A binder for this site on the HicB family antitoxin of a type II toxin-antitoxin system had to satisfy an exposed strand edge, cover the hydrophobic side chains beside it and accommodate several acidic groups. The binding effects described here were estimated from computed structures and have not been tested by experiment.

Target sequence: MKHITITAELIKEEEGGYTVYCPELDVYTQGDDIEDAIKNLKEAAELHIEELGIENIKLKEIQRRQIEMVV

Starting antibody Fv: VH: QVQLLESGGGLVQPGRSLRLSCAASGFPFDIMSIHWVRQPPGKGLEWVSGSNSSGSKTVYADSVKGRFTISRDSAKNSLHLQMNSLRVEDTALYYCAKIALFVLRSGEAFYAIDIWGQGTMVTVSS VL: AIRMTQSPSSLSASVGDRVTITCRASQSVSSDLNWYQQKPGKAPNLLIYAASSLQSGVPSRFSGSGSGTDFTLTISSLQPEDFATYYCQQTKSDPLTFGGGTKVEIK

Folding the sequences together gives this model.
Amino acid sequence: MKHITITAELIKEEEGGYTVYCPELDVYTQGDDIEDAIKNLKEAAELHIEELGIENIKLKEIQRRQIEMVV
Amino acid sequence: QVQLLESGGGLVQPGRSLRLSCAASGFPFDIMSIHWVRQPPGKGLEWVSGSNSSGSKTVYADSVKGRFTISRDSAKNSLHLQMNSLRVEDTALYYCAKIALFVLRSGEAFYAIDIWGQGTMVTVSS
Amino acid sequence: AIRMTQSPSSLSASVGDRVTITCRASQSVSSDLNWYQQKPGKAPNLLIYAASSLQSGVPSRFSGSGSGTDFTLTISSLQPEDFATYYCQQTKSDPLTFGGGTKVEIK
């Protein structure tokens, strides 16, 4: 069993709901709310990884920082 | 965010060669599927060539097959288009374009261009 | 190669109008059809993928429909920023052909 960490980039859409993007796998999906979006990304990622083969996937570490700015 | 930047365009005479480059940033290049799409002045979009993420599959439009070669340079995070035996008909703005996977809630998967570069102009004229 | 035919090739419309653009494939592409918008002097942008799914950030006045060979892009209430050229593209099989484009102009 191999544990992997992927990133869920969540974008709230104007009409409601979310677009979710995984930069490590270059995969988009959607969700009605944050919980739904993360669930759908996990499923989409599993399908994509299964298709590629886990041994053929080279994940890169992604670091995120929130930066405070004065405007 | 992902950016694609084309370079290498210019004015050349028919029969000469040019080498275009597409530099990728903000995203792991090794998993990108990148294609070349061109647009002659005042005309529509035309797909030219594409490479899968590993570079193991390359595909060309019939109009450029045998004259153009796509290649990947993983060390420089770049895709190249070697254009030989250029013709006046090859005059166009050349875009590089990233193909991403979109998975619907049904689990069906689809491909679309999510990121385009700015384009680099190639003019072939006597 | 799968030929993509767009109509009309151009149209004039006023702000607030409902605009419909069609795209026909020479053979079935299932739902593997995308729509792109291109403003003068700019690179194209993805509007719709999988025939009817909106790309992130695309206003809800844009919608796509169809499957198989006949597809439609609709703008429900045209805005000043929507004056552009629209292209369909099939991704069912190589080569990934584009339609000829539809130029939407201000009346």
């Amino acid at each position: 069993m191999k544990h992997i960490t992927i990133t869920a980039e969540l974008i709230k859409e104007e009409e409601g709901g979310y677009t979710v993007y995984c930069p490590e796998l270059d995969v988009y999906t959607q969700g009605d709310d944050i919980e739904d979006a993360i669930k759908n990304l996990k499923e989409a990622a599993e399908l994509h990884i299964e298709e590629l083969g886990i041994e053929n996937i080279k994940l890169k570490e992604i670091q995120r920082r929130q930066i405070e700015m004065v405007v | 965010q992902v950016q694609l930047l084309e370079s290498g365009g210019g004015l050349v005479q028919p029969g000469r060669s040019l080498r275009l480059s597409c530099a990728a940033s903000g995203f792991p290049f090794d998993i990108m599927s990148i294609h070349w799409v061109r647009q002659p002045p005042g005309k529509g979009l035309e797909w030219v060539s594409g490479s899968n993420s590993s570079g193991s599959k390359t595909v060309y439009a019939d109009s450029v097959k045998g004259r153009f070669t796509i290649s990947r340079d993983s060390a420089k995070n770049s895709l190249h288009l070697q254009m030989n035996s250029l013709r006046v008909e090859d005059t166009a703005l050349y875009y590089c374009a990233k193909i991403a996977l979109f998975v619907l809630r049904s689990g069906e998967a689809f491909y679309a261009i999510d990121i385009w570069g700015q384009g680099t102009m190639v003019t072939v004229s006597s | 190669a799968i030929r993509m035919t767009q109509s009309p090739s151009s149209l004039s419309a006023s702000v607030g109008d409902r605009v419909t653009i069609t795209c026909r494939a020479s053979q079935s592409v299932s739902s593997d059809l995308n729509w792109y918008q291109q403003k003068p002097g700019k690179a194209p942008n993805l509007l719709i993928y999988a025939a009817s799914s909106l790309q992130s950030g695309v206003p809800s006045r844009f919608s796509g429909s169809g499957s198989g060979t006949d597809f439609t892009l609709t703008i429900s209430s045209l805005q000043p920023e929507d004056f552009a050229t629209y292209y369909c593209q099939q991704t069912k099989s190589d080569p990934l052909t584009f339609g000829g484009g539809t130029k939407v102009e201000i009346k």

Numbering runs sequentially along each chain. Binder residues are marked HC (heavy chain) or LC (light chain), and unmarked residues belong to the target. At the start, CDR-H3 paired with the target strand through backbone hydrogen bonds to Asp26 and Tyr28, flanked by CDR-H1 and the light chain. Each trial modified the incumbent, the best design so far, and was compared with it.

Trial 1 combined HC Ile31Thr/Phe102Ile with LC Ser56Gly. The isoleucine had rested on Leu25 and the phenylalanine on Tyr28, while the serine hydrogen-bonded to Glu13 and touched Thr19. The variant ranked far worse, with no reliable binding pose. Each change trimmed a contacting side chain, so none could be singled out.

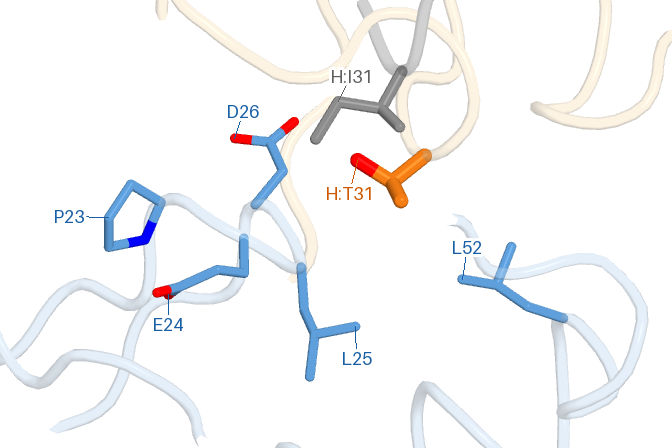
HC Ile31Thr near Leu25 and Asp26, with the old side chain gray, the new one orange and target residues blue. Dashes in these pictures mark polar contacts in a single prediction; the discussion ignores those that don't recur across predictions.

Trial 2, LC Tyr49Phe, removed a framework hydroxyl that hydrogen-bonded to Gln30. Predicted affinity was essentially unchanged, and the starting design stayed. The phenylalanine only grazed Gln30, while HC Tyr111 gained a hydrogen bond to Glu51. The original bond was apparently dispensable or compensated.

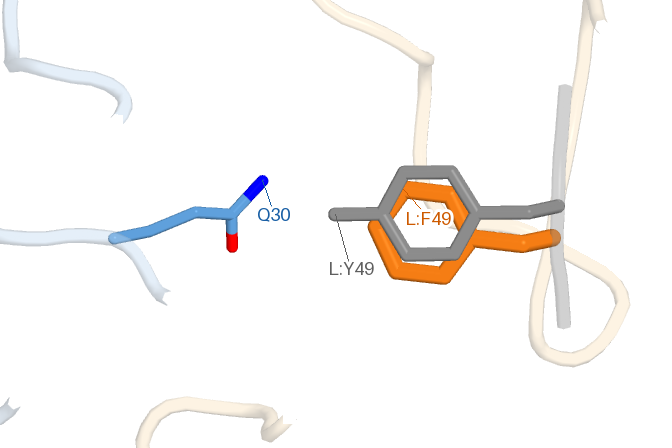
LC Tyr49Phe beside Gln30.

Trial 3 made HC Ala100Pro in CDR-H3, where alanine lay against Tyr28. It ranked better and became the incumbent. Proline covered both Asp26 and Tyr28, HC Lys98 gained a hydrogen bond to Tyr21, and HC Ile31 reached Glu24. Besides adding surface, the ring probably restrained the backbone just before the strand-pairing segment.

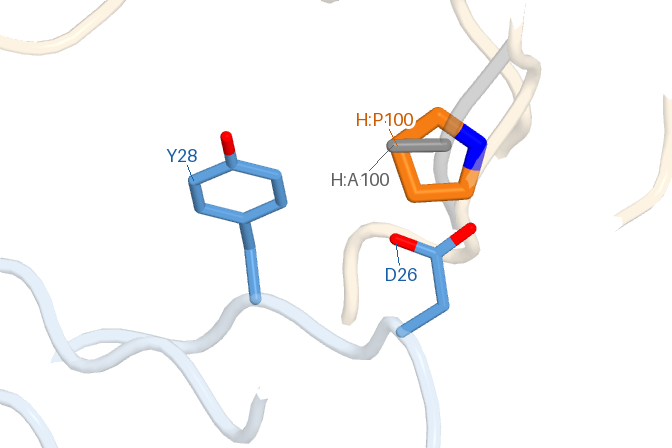
HC Ala100Pro with Asp26 and Tyr28.

Trial 4 introduced HC Phe27Asn/Met32Tyr/Arg105Gln. The phenylalanine had contacted Tyr21, Pro23 and Asp26, and the methionine had brushed Asp26. The arginine had hydrogen-bonded to Gln30 and the Gly31 backbone and formed a salt bridge with Asp32. The predicted effect was positive, and all three changes were carried forward. Tyrosine now packed against Asp26, but asparagine only skimmed Pro23 and Ile62, and glutamine merely leaned on Gln30. With so much lost, the contacts did not explain the gain.

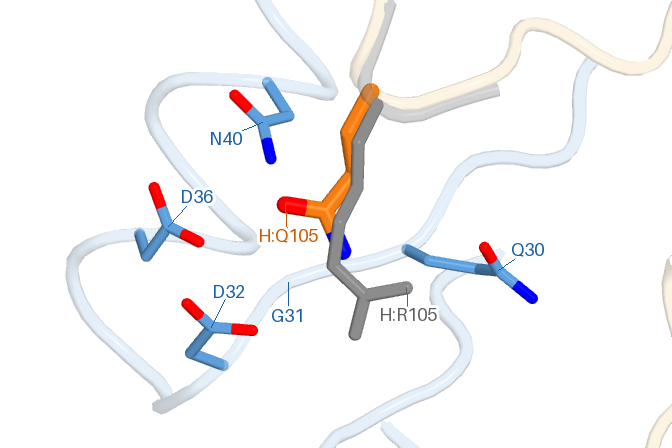
HC Arg105Gln near Gln30, Gly31 and Asp32.

Trial 5 tried HC Tyr32Leu/Pro100Thr/Gln105Lys, replacing residues that lay on Asp26, on Asp26 and Tyr28, and on Gln30, respectively. Predicted affinity was much lower. Leucine kept its contact, threonine hydrogen-bonded to Asp26 and lysine formed a salt bridge with Asp32. However, HC Leu101 lost its backbone bond to Asp26 and HC Lys98 its bond to Tyr21. Weakened strand pairing may have outweighed the new polar contacts.

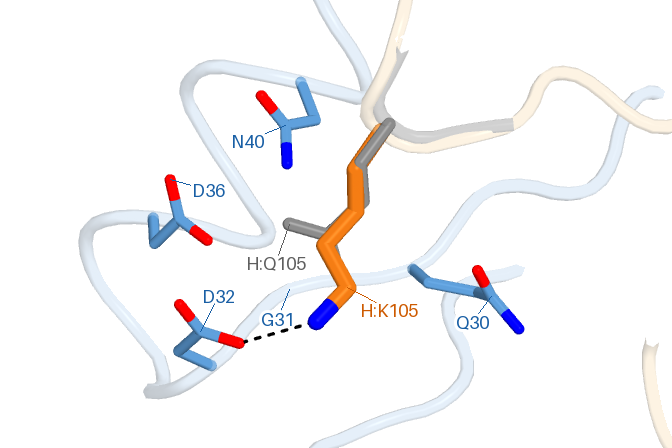
HC Gln105Lys near Gln30 and Asp32.

Trial 6 joined HC Gly26Phe/Leu101Glu to LC Leu54Asn. The glycine had no stable contact, and the LC leucine only brushed Glu15 and Gln30. HC Leu101 paired with the backbone of Asp26 and Tyr28 and packed against His48. The result ranked far worse and lacked a dependable pose. A carboxylate near Val27, Leu47 and Glu51 was a plausible liability, though not tested alone.

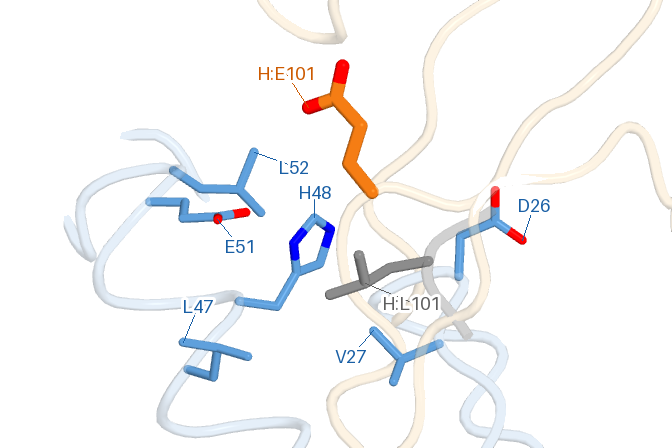
HC Leu101Glu overlaid on the earlier pose, near Val27, Leu47, His48 and Glu51.

Trial 7 comprised HC Pro28Phe/Tyr32Phe/Asp114Ser and LC Ser56Asn. The proline had touched Lys60 and the tyrosine Asp26. The aspartate hydrogen-bonded to Tyr28 despite the like charge of nearby Asp26, and the serine bonded to Glu13. The predicted effect was strongly negative. Both phenylalanines kept the old packing, and HC Phe28 added Ile62, but the side-chain bonds to Tyr28, Glu13 and Tyr21 disappeared. Those losses may have cost more than relieving the repulsion returned.

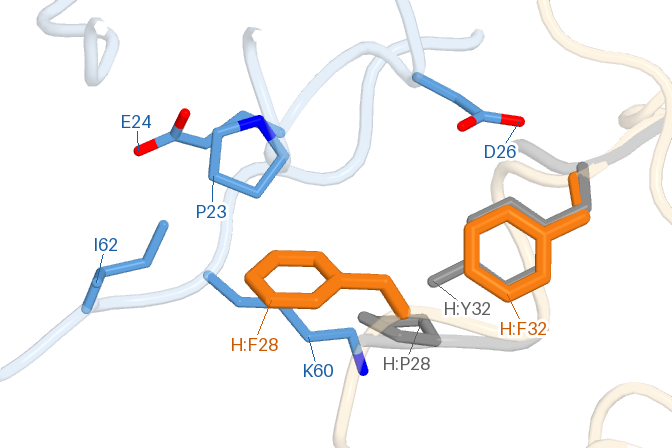
HC Pro28Phe/Tyr32Phe with Asp26, Lys60 and Ile62.

Trial 8 made HC Pro100Phe/Leu101Ala/Leu104Asn. The first two positions lay along Asp26 and Tyr28, with HC Leu101 also touching His48, while HC Leu104 grazed Thr29. This variant ranked far worse and could not be placed with confidence. Losing both the proline's restraint and leucine bulk may have unsettled the paired segment.

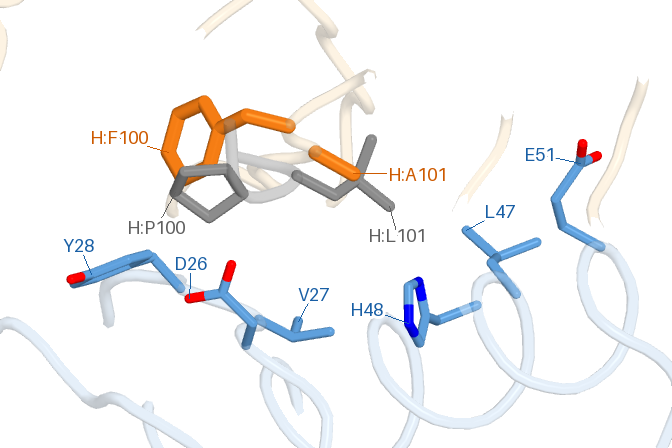
HC Pro100Phe/Leu101Ala near Asp26, Tyr28 and His48.

Trial 9 paired HC Pro100Ala/Gln105Arg with LC Gln55Arg/Lys92Tyr. The proline had covered Asp26 and Tyr28, and the HC glutamine Gln30. The LC glutamine brushed Tyr28, and the lysine had no lasting contact. Predicted affinity was lower. HC Arg105 recovered its bonds to Gln30, Gly31 and Asp32, and the new LC residues added no contacts. Alanine lost Asp26, and the bonds from HC Lys98 to Tyr21 and LC Tyr49 to Gln30 broke. Undoing trial 3 was a likely contributor.

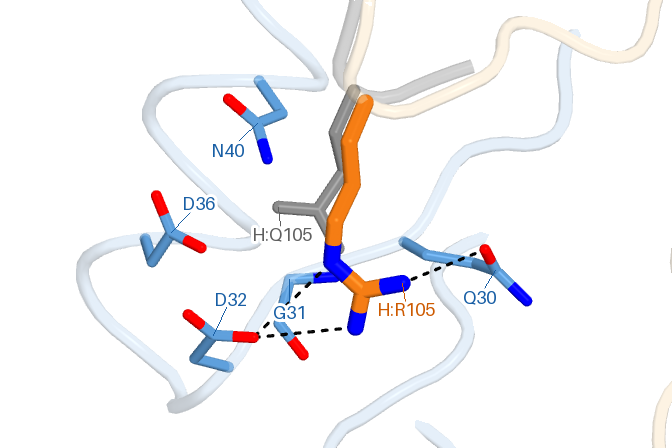
HC Gln105Arg with Gln30, Gly31 and Asp32.

Trial 10 combined HC Tyr32Arg/Phe102Leu/Gly107Asp with LC Tyr49Arg. In that order, the old residues packed on Asp26, lay against Tyr28, grazed Leu47 and bonded to Gln30. The predicted effect was sharply negative, and no credible pose emerged. Three aromatic rings had gone and three charges had arrived, leaving the cause unresolved.

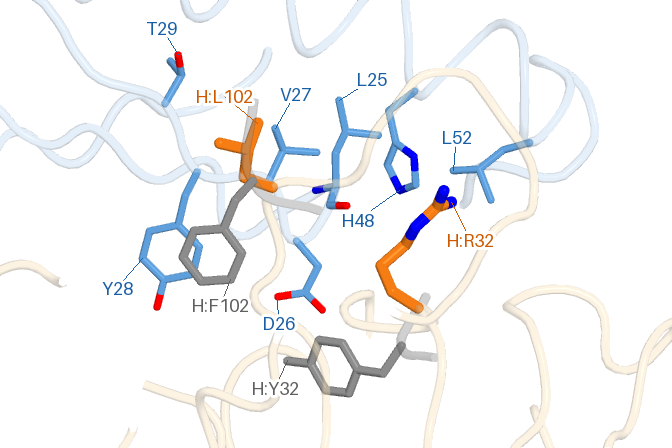
HC Tyr32Arg/Phe102Leu overlaid on the earlier pose, near Asp26 and Tyr28.

Trial 11 tried HC Lys98Leu/Phe102Leu with LC Leu54Phe. The lysine had formed a salt bridge with Asp26 and a hydrogen bond with Tyr21, the phenylalanine lay against Tyr28, and the leucine skimmed Glu15 and Gln30. It ranked far worse, with its placement uncertain. Leucine could supply neither the charge nor the aromatic face, and either loss might have sufficed.

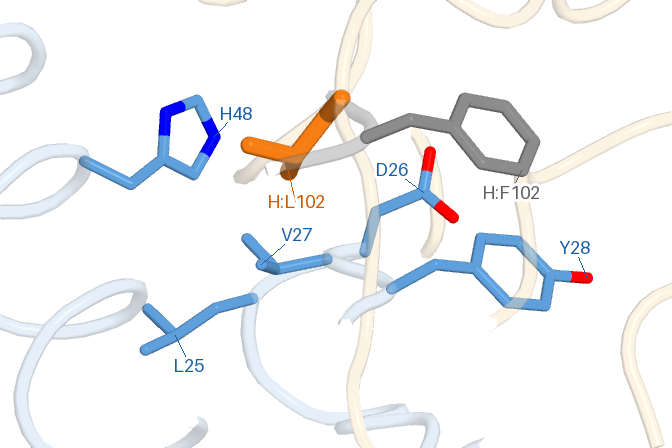
HC Phe102Leu overlaid on the earlier pose, near Tyr28.

Trial 12 introduced HC Asn27Phe/Phe29Ser/Ser33Thr/Gln105Arg. The asparagine had grazed Pro23 and Ile62 and the glutamine touched Gln30, while the other two had no stable target contact. Predicted affinity was higher, making this the incumbent. HC Ser29 hydrogen-bonded to the Glu24 backbone and packed against Glu24 and Leu59. Its neighbor HC Pro28 now met Pro23 and Glu24 and made a backbone bond with Lys60. Arginine re-engaged Gly31 and Asp32, whereas HC Phe27 and HC Thr33 made only glancing contacts. CDR-H1 seemed better seated, though the changes shared the credit.

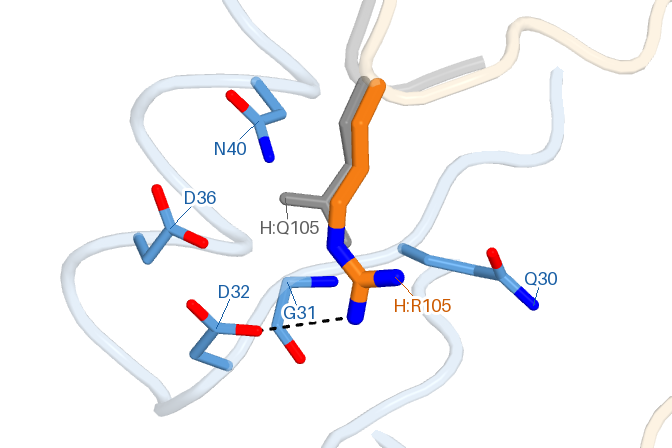
HC Gln105Arg beside Gly31 and Asp32.

Trial 13 made HC Ile99Pro/Pro100Thr/Arg105Pro. The isoleucine had brushed Asp26, the proline covered Asp26 and Tyr28, and the arginine held Gly31 and Asp32. The variant ranked worse. The first two positions kept similar contacts, but HC Pro105 touched only Gln30. As in trial 5, which also had HC Thr100, the bonds from HC Leu101 to Asp26 and HC Lys98 to Tyr21 vanished. Proline one position earlier apparently could not substitute.

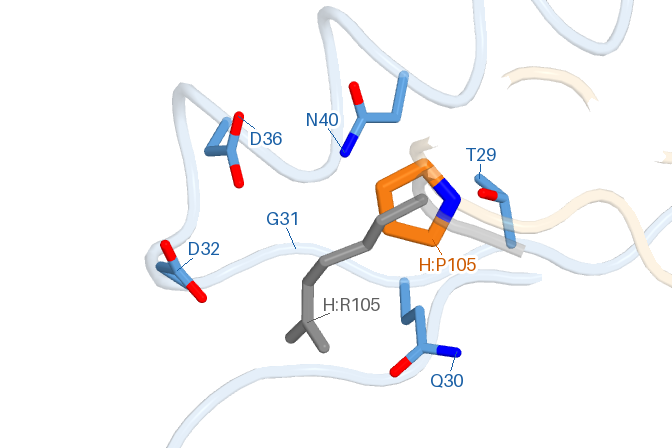
HC Arg105Pro near Gln30, Gly31 and Asp32.

Trial 14 tested HC Lys98Phe alone, replacing the partner of Asp26 and Tyr21. Predicted affinity was far lower, and the pose became unreliable. The lysine's positive charge probably both anchored Asp26 and offset its repulsion with HC Asp114, which neither phenylalanine nor the earlier leucine could do.

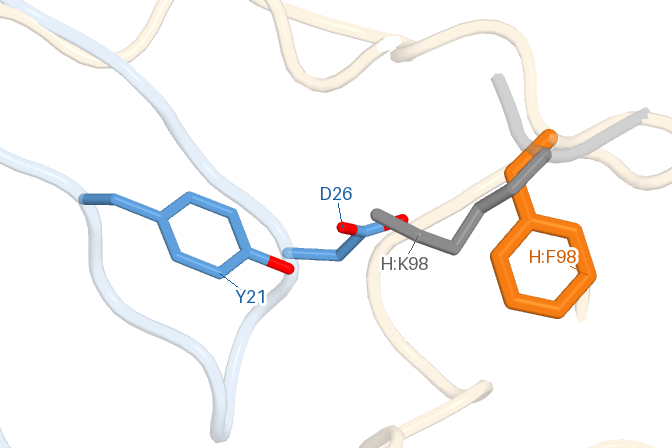
HC Lys98Phe overlaid on the earlier pose, with Tyr21 and Asp26.

Trial 15 changed only the residue whose ring lay against Tyr28, as HC Phe102Thr. It ranked far worse, without a convincing pose. This isolated a position altered in trials 1, 10 and 11, and suggested that Tyr28 needed a broad aromatic partner that threonine, isoleucine and leucine could not provide.

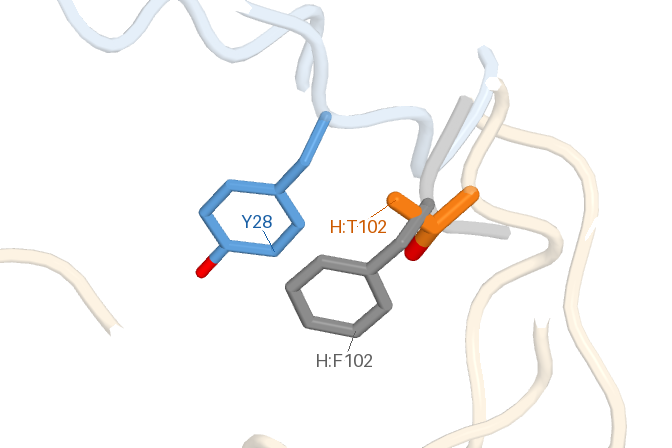
HC Phe102Thr overlaid on the earlier pose, beside Tyr28.

Trial 16 combined HC Ser29Thr/Tyr32Gly/Leu101Ile. The serine had bonded to Glu24, the tyrosine now only brushed Asp26, and the leucine paired with the strand while touching Val27 and His48. The predicted effect was strongly negative. Threonine lost the Glu24 bond, glycine made no stable contact, and HC Ile31 left Leu52. Isoleucine preserved the pairing and His48 contact but missed Val27. Branching near the backbone may have fitted poorly, or glycine may have loosened CDR-H1.

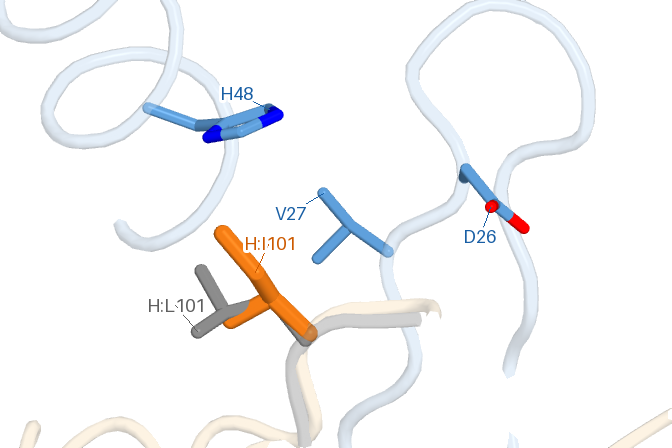
HC Leu101Ile with Asp26, Val27 and His48.

Trial 17 was the single reversion HC Ser29Phe, at the residue touching Glu24 and Leu59. Predicted affinity was lower. Phenylalanine made no lasting contact, and HC Pro28 lost Pro23, Glu24 and its backbone bond to Lys60, though it packed against that lysine again. This supported serine as a contributor in trial 12, probably by letting the loop settle against the target.

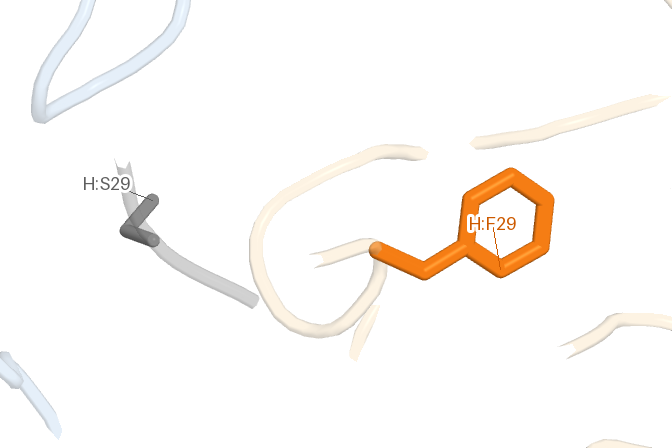
HC Ser29Phe, with the earlier binder overlaid on the new pose.

Trial 18 made HC Leu101Ser/Phe102Ile/Asp114Glu. The leucine had paired with the strand and touched Val27 and His48, the phenylalanine lay against Tyr28, and the aspartate hydrogen-bonded to Tyr28. The design ranked far worse and had no trustworthy pose. Given trial 15, losing the ring might alone have been enough.

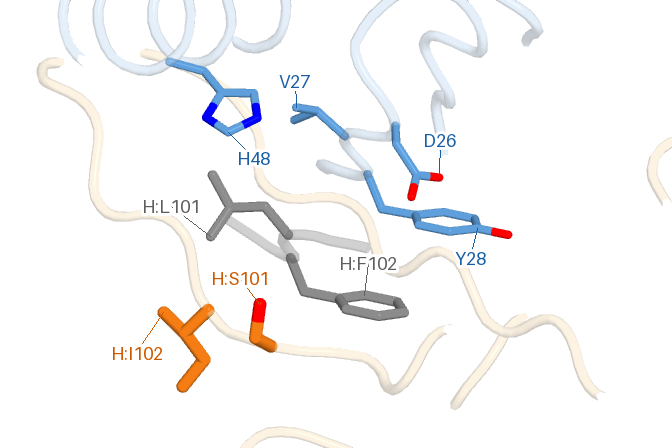
HC Leu101Ser/Phe102Ile overlaid on the earlier pose, near Val27, Tyr28 and His48.

The best design overall came from trial 12. It differed from the start by HC Phe29Ser/Met32Tyr/Ser33Thr/Ala100Pro, ranked far better than it and had a confidently predicted interface.

Final Fv: VH: QVQLLESGGGLVQPGRSLRLSCAASGFPSDIYTIHWVRQPPGKGLEWVSGSNSSGSKTVYADSVKGRFTISRDSAKNSLHLQMNSLRVEDTALYYCAKIPLFVLRSGEAFYAIDIWGQGTMVTVSS VL: AIRMTQSPSSLSASVGDRVTITCRASQSVSSDLNWYQQKPGKAPNLLIYAASSLQSGVPSRFSGSGSGTDFTLTISSLQPEDFATYYCQQTKSDPLTFGGGTKVEIK

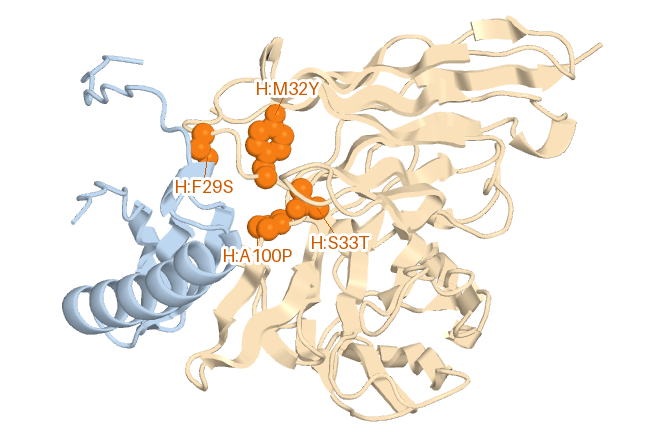
The final complex, with the target pale blue, the binder pale orange and side chains differing from the start as orange spheres.

The predictions favored a CDR-H3 that paired with the target strand through the backbones of HC Leu101 and HC Val103. Single changes supported a cationic HC Lys98 at Asp26 and Tyr21, a rigid HC Pro100, an aromatic HC Phe102 against Tyr28, and a small, hydrogen-bonding HC Ser29 at Glu24. Evidence for HC Leu101 against Val27 and His48, HC Ile31 against Leu25 and Leu52, and the polar bonds of HC Asp114 and LC Ser56 came only from combined changes. HC Arg105 suited Asp32, but its salt bridge appeared optional, as did the hydroxyl of LC Tyr49. The changes to avoid were those that removed the charge at HC 98 or the ring at HC 102, restored bulk at HC 29, or traded strand pairing for peripheral contacts.